Side-chain swaps in a minibinder against a VOC domain-containing protein

A phenylalanine on a β-strand is the landmark of this site on the target, a VOC domain-containing protein. Its ring offers a nonpolar surface, while the glycine beside it offers backbone for hydrogen bonding.

Target sequence: MSLQYVIGIDHAVVMVGDLDAAAANWQRLGFTLSPRGTHSPALGSGNYTIMFGQDYIELLGILAPTEHNAPSRAFLAERGDGIERIAFTTTDAAKGADELRDLGLDAVGPIDFGRPVPLPGGGEGEARFSVFQWPLQEAPAGLRIFACQHHTRDTVWIPELQRHANGATGLVRVIVTAPRPESDARHLLRLIDGEQFSEPDGSVVVPSGSDRAEFAFVARDVLAQHYPGVALDGVPERGGAGLIIAVNDLAASEQAIGAAGVKIGDRLVVPPRAANGVLLVFVAR

Starting binder, 66 residues: SGPERIMFDVDELYDFLAEHGFGYDTNMKTLDDPEFKEVLRMFLEKNGKSPENVGFLIALFRFFLQ

The predicted pose of the binder on its target:
Amino acid sequence: MSLQYVIGIDHAVVMVGDLDAAAANWQRLGFTLSPRGTHSPALGSGNYTIMFGQDYIELLGILAPTEHNAPSRAFLAERGDGIERIAFTTTDAAKGADELRDLGLDAVGPIDFGRPVPLPGGGEGEARFSVFQWPLQEAPAGLRIFACQHHTRDTVWIPELQRHANGATGLVRVIVTAPRPESDARHLLRLIDGEQFSEPDGSVVVPSGSDRAEFAFVARDVLAQHYPGVALDGVPERGGAGLIIAVNDLAASEQAIGAAGVKIGDRLVVPPRAANGVLLVFVAR
Amino acid sequence: SGPERIMFDVDELYDFLAEHGFGYDTNMKTLDDPEFKEVLRMFLEKNGKSPENVGFLIALFRFFLQ
Repeated sequence: MSLQYVIGIDHAVVMVGDLDAAAANWQRLGFTLSPRGTHSPALGSGNYTIMFGQDYIELLGILAPTEHNAPSRAFLAERGDGIERIAFTTTDAAKGADELRDLGLDAVGPIDFGRPVPLPGGGEGEARFSVFQWPLQEAPAGLRIFACQHHTRDTVWIPELQRHANGATGLVRVIVTAPRPESDARHLLRLIDGEQFSEPDGSVVVPSGSDRAEFAFVARDVLAQHYPGVALDGVPERGGAGLIIAVNDLAASEQAIGAAGVKIGDRLVVPPRAANGVLLVFVAR
Repeated sequence: SGPERIMFDVDELYDFLAEHGFGYDTNMKTLDDPEFKEVLRMFLEKNGKSPENVGFLIALFRFFLQ
């Protein structure tokens, strides 16, 4: 990693058609969810967060159709529920956008905004963000990427929201399906000035940052070979496909997740149907 | 980037626009509408910011419309 302001994966965004049904699905898998965020009616969206120590998962859903969420509705119409984009963390969105421009990329940003966030004990806090974006066409394997600077971590990384019955502690990998994994991985590494590593299992890995989750690019049929007997309905040929999640005690995770999960070697696997189009893989770390 | 970076509650901005007739049907073409830009300037002034920073809000809308 040679970019100073593209530090590593901050969160994964799972786009869902029915937000509260999605929240129920993830609660049944033993995740603790934030209170529901409800955005302006003109935006027509809402969210839940699933917080870990350094990163998180966002469930983002459409509450009412608007012109502002037309791209999200197009994603849902084409793909169904699934991983739509990945945010990197940055310490300075303005310098991060300039860093991309120095590479010859027509970056969008910095964009600064805040919003109220509901607190678990009631009432609201304020979350403040600054973001930058790569050009829209720069979406490796169709996976959109952007970067997010958090100014108010204490209203987002609330400690009680980081404790999960399934024992989840953080993201290990974002699995990205691609018919030509090396080509799409190379696309990503050009965008983040990164490196790629081939694994014997046919995955092409791009680290996102120091002590951060990695991207793993893999052909869909090869991914199926990694998880024999797991139905992969909802996993696209090209796009965000799954998350590998660290847990502190895999046996406890197996108990919490119950029949939704299947053990494959040292991994506990939840098929995408149970997790809004996301293949979930739990590993002890 | 504008001459001054500003931080707003994004839902308050969208509510203000809806009160001034720019609600659910705001799209990329709306960003060129002089009346829309004037409402953005009014919002900046309401928040104690220079209306010269309207370009910053236009960039914010492009981000959210994409």

All structures and binding effects described here were computed from modelled interfaces, and none was measured.

In the starting model, that phenylalanine, target F113, met binder M7, V10 and F64. The binder's first helix reached the target loop around S40, and its fourth helix lay against target I111, V131 and H68. Each round altered the working design, meaning the best variant so far, and was judged against it.

Round 1 made the swap F8R in the binder's opening loop, where F8 formed a backbone hydrogen bond with target G114. It was predicted to be very harmful, and no reliable binding arrangement emerged. Arginine has the same backbone groups, so the side chain was the likely cause, perhaps by bringing positive charge near target R115 and R128.

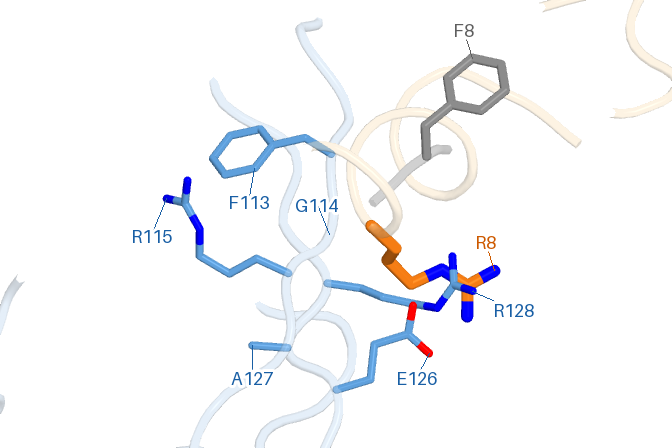
F8R laid onto the earlier pose, with the old side chain in gray, the new one in orange, and target residues including G114, R115 and R128 in blue. In every panel, a dashed line is a polar contact in that particular model; the description keeps to bonds found in a majority of the models.

In round 2, F64A replaced a ring on the fourth helix that rested against target L43 and F113. This too was predicted to be strongly harmful. The binder could not be placed with confidence, probably because a methyl group is too small to span those two nonpolar residues.

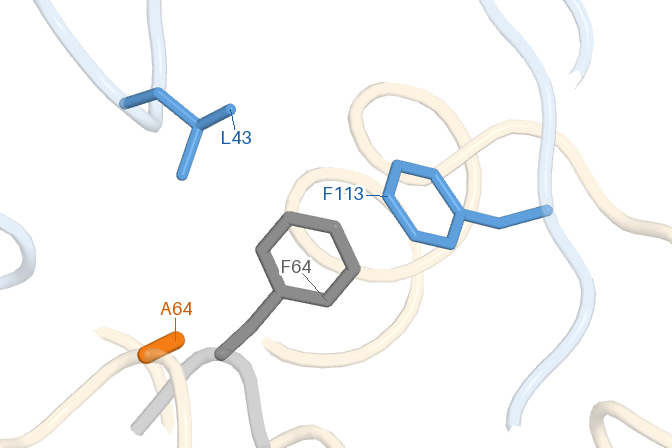
F64A beside target L43 and F113.

Round 3 tried F63I next door, where the phenylalanine lay across target I111, V131 and Q133. The prediction was a large harmful effect, with no dependable model of the complex. Isoleucine is also hydrophobic, which suggests that this stretch of sheet called for the flat shape or reach of a ring.

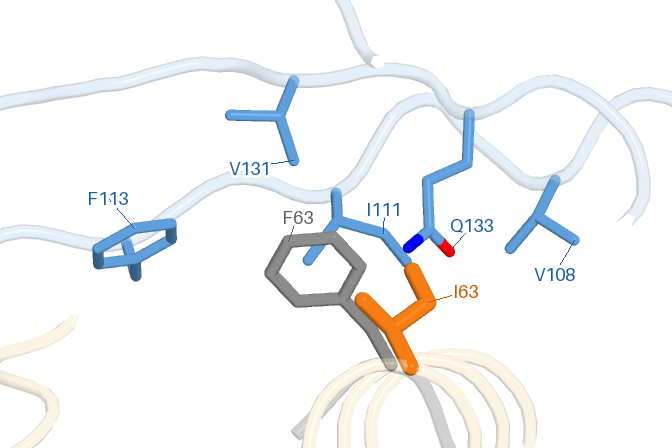
F63I laid onto the earlier pose, with target I111, V131 and Q133.

Round 4 replaced the same ring with a polar amide, F63Q. Glutamine was likewise predicted to be very harmful and left the binder's position uncertain. Although it could in principle hydrogen-bond with target Q133, it would probably cover I111 and V131 poorly.

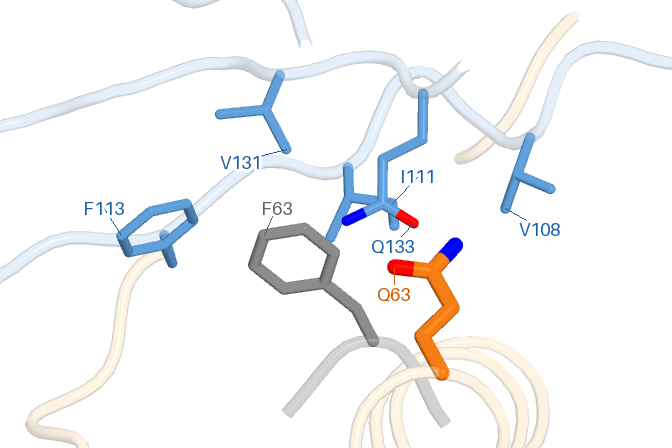
F63Q among target V108, I111, V131 and Q133.

Binder G23, a loop residue that only grazed target A42 and H68, became arginine in round 5. G23R was predicted to be harmful, and there was no trustworthy complex to inspect. Glycine permits backbone angles that other residues resist, so the swap may have strained the loop.

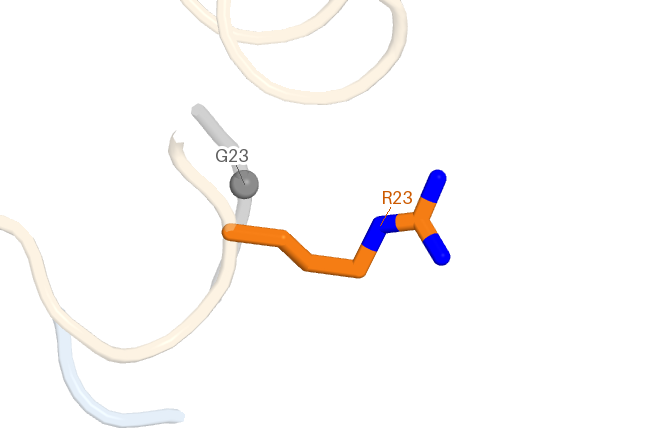
G23R, with no target residue near enough to be drawn.

Round 6 combined V10L, N27F and F61K. On the first helix, V10 touched target F113 and R115 and shared a backbone hydrogen bond with G114. Loop residue N27 met target E67, and F61 on the fourth helix met target H68. The set was predicted to be harmful. It yielded no settled pose, and the blame could not be assigned to any one swap.

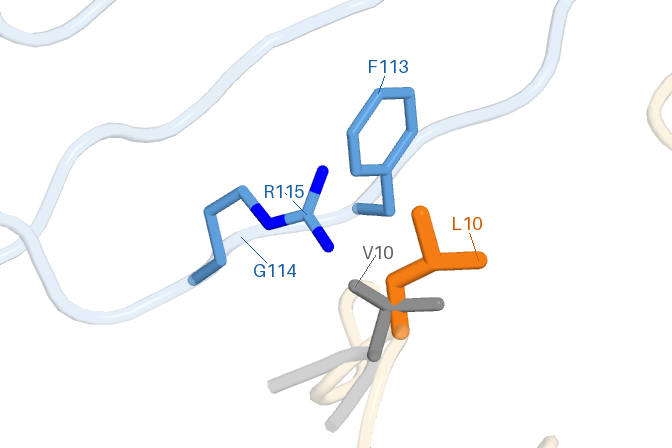
V10L with target F113, G114 and R115.

Round 7 changed that valine alone, as V10N, at its contact with target F113 and R115. A strongly harmful effect was predicted, again without a reliable complex. Asparagine is similar in size but polar, and burying its amide against the target's ring would probably be costly.

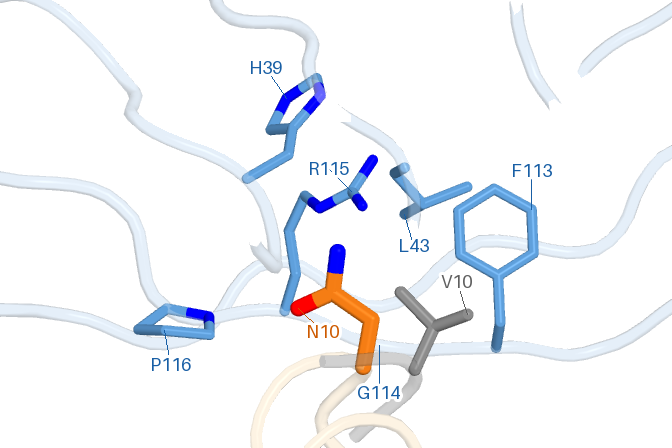
V10N laid onto the earlier pose, near target L43, F113, G114 and R115.

In round 8, still on the starting sequence, Y24P replaced a loop tyrosine that leaned on target P41, A42 and T66 and made a backbone hydrogen bond with E67. The swap was predicted to be helpful and entered the working design. Proline kept all of these except the P41 contact, while binder Y14 drew away from target S40. With no contacts gained, a plausible explanation is that proline stiffened the loop in a suitable shape.

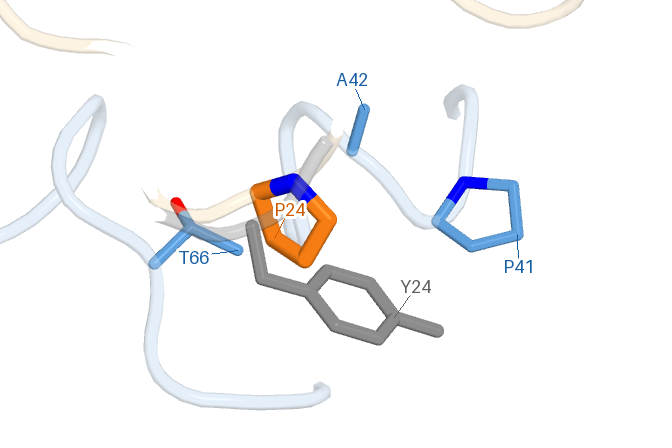
Y24P against target P41, A42 and T66.

Round 9 tested D11Q on the first helix. The aspartate sat against target H39 and S40, hydrogen-bonded to the S40 backbone and formed a salt bridge with R115. Replacing it was predicted to be very harmful, and no convincing pose remained. Glutamine is neutral and longer, so it probably sacrificed both the charge pairing and the fit to the loop.

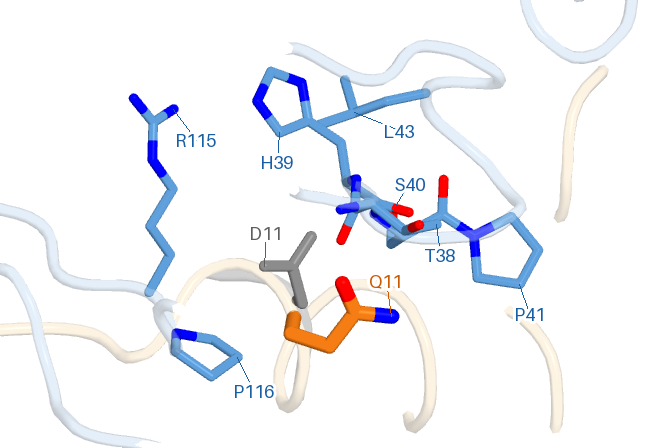
D11Q near target H39, S40 and R115.

Round 10 introduced T26V at a loop position then in faint contact with target E67 and H68. Exchanging this hydroxyl for a methyl was predicted to be strongly harmful. Valine made the same faint contacts, while binder D15 lost its hydrogen bond to target S40 and binder L60 gained contact with target F113. The lost bond may have contributed, but these changes hardly explain so large an effect.

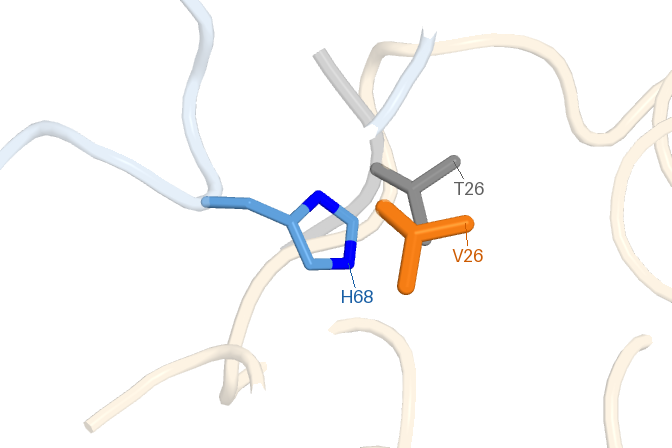
T26V beside target H68.

Round 11 returned to binder F8, whose backbone paired with target G114, with the swap F8V. Valine was predicted to be helpful and was carried forward alongside P24. It kept the G114 bond, added a backbone bond with target D112 and touched F113. Nearby, binder D11 traded its bond to the target S40 backbone for another to the same serine and left H39, binder Y14 regained S40, and binder V10 left target R115. Valine favors an extended backbone, which may suit pairing with the target strand better than phenylalanine or arginine does.

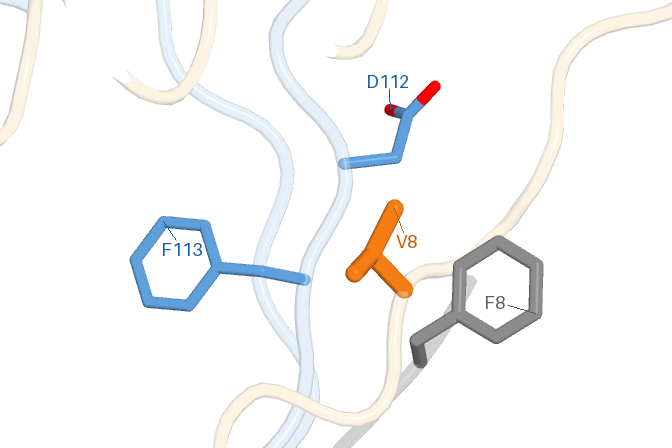
F8V with target D112 and F113.

In round 12, F64I altered the ring that bridged target L43 and F113. The swap was predicted to be harmful and was set aside. Isoleucine held L43 and reached target H68 but lost F113, and binder D9 came close to the like-charged target E126. Together with the alanine result, this suggests that position 64 needed enough reach to meet F113.

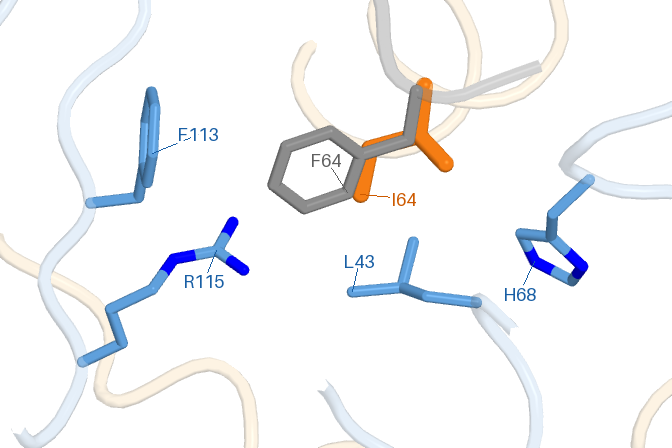
F64I among target L43, H68, F113 and R115.

Round 13 made F61V on the fourth helix, where the ring by now only brushed target H68. Predicted to be helpful, the swap joined the working design. Valine was just as peripheral, but binder V10 regained target R115, and binder D11 returned to target H39 and its earlier bond with the S40 backbone. Binder V8 lost its bond to target D112, and binder Y14 again left S40. Removing a bulky, little-used ring may have let the binder settle differently, though the contacts give no clear cause.

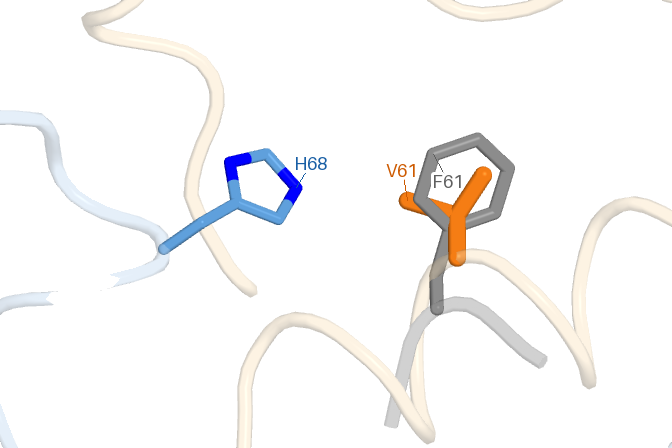
F61V next to target H68.

Round 14 tried A59F on the same helix, where alanine just reached target I111. The larger residue was predicted to be harmful and was not kept. Its ring contacted target V108, I111, Q133 and L136, but the binder shifted. Binder V8 gained target F113 and the D112 backbone bond, while binder D11 moved onto target P116 and lost its hold on H39 and S40. The added packing apparently did not repay that displacement.

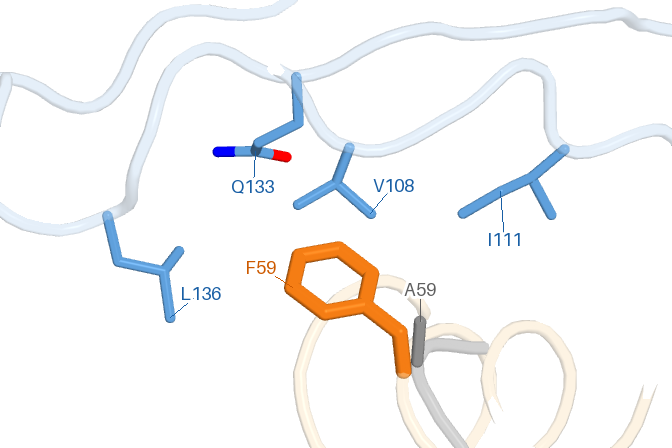
A59F with the old binder laid onto the new pose, beside target V108, I111, Q133 and L136.

Round 15 brought together E12D, F56Q and F63Y. Neither E12 on the first helix nor F56 on the fourth had a lasting contact with the target, whereas F63 covered target I111, V131 and Q133. The combination was predicted to be helpful, and all three swaps were kept. Y63 preserved the ring's contacts, Q56 skimmed target D112 and D12 stayed clear, while binder L65 lost a contact with target E67. More polar groups at partly exposed positions may have helped, but no single swap could be credited.

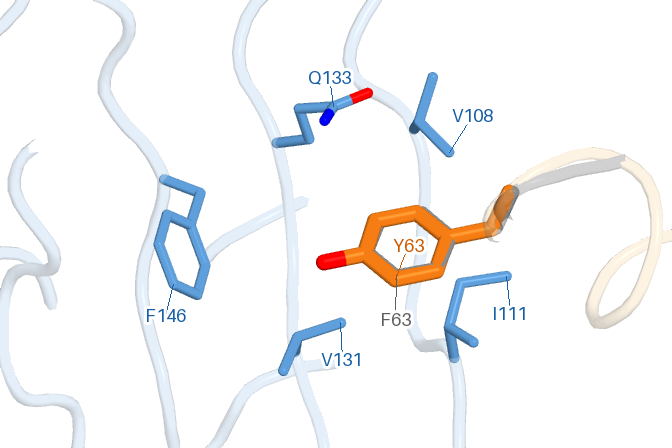
F63Y with target I111, V131, Q133 and F146.

Round 16 combined D9N, P24A and Y63F. Loop residue D9 lightly touched target G114, R115 and P116, P24 met target T66 and the E67 backbone, and Y63 lay on target I111, V131 and Q133. The set was predicted to be harmless but no improvement, so the working design stood. Each new residue kept its predecessor's contacts, which suggests tolerance, although opposing effects could have cancelled.

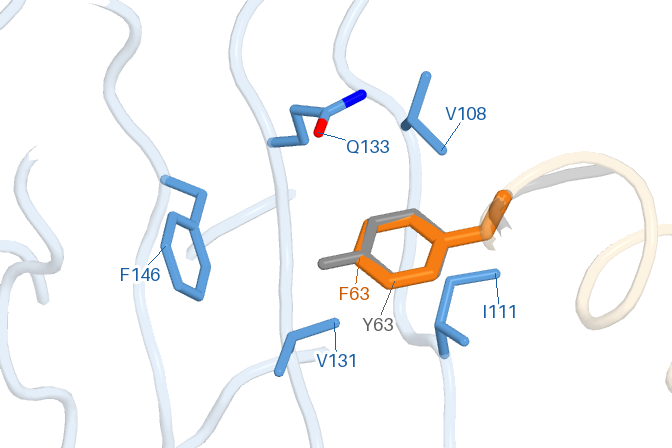
Y63F with target I111, V131, Q133 and F146.

The best design overall came from round 15. It carried F8V, E12D, Y24P, F56Q, F61V and F63Y, had a confidently modelled interface, and was predicted to be far better than the start.

Final sequence: SGPERIMVDVDDLYDFLAEHGFGPDTNMKTLDDPEFKEVLRMFLEKNGKSPENVGQLIALVRYFLQ

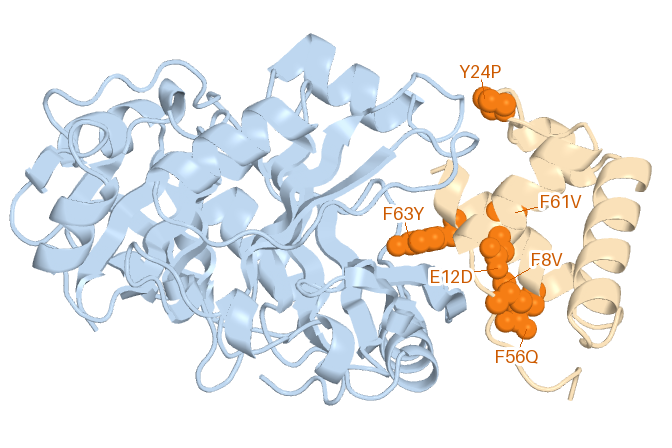
The whole final complex, with the target in pale blue, the binder in pale orange and the side chains that differ from the start as orange spheres.

The predictions favor a binder that pairs its backbone with target G114 through positions 8 and 10, with valine at both, and surrounds target F113 with the nonpolar M7, V10, L60 and F64. They favor phenylalanine at 64, an aromatic ring at 63 over target I111 and V131, and aspartate at 11 to link target S40 and R115. In the binder loop facing target E67 and H68, they favor glycine at 23, threonine at 26 and proline, or possibly alanine, at 24, while valine suffices at the peripheral helix position 61. They argue against arginine at 8 or 23, an amide at 10 or 11, giving up the ring at 63 or 64, and bulk at 59 that adds contacts while shifting the rest of the interface.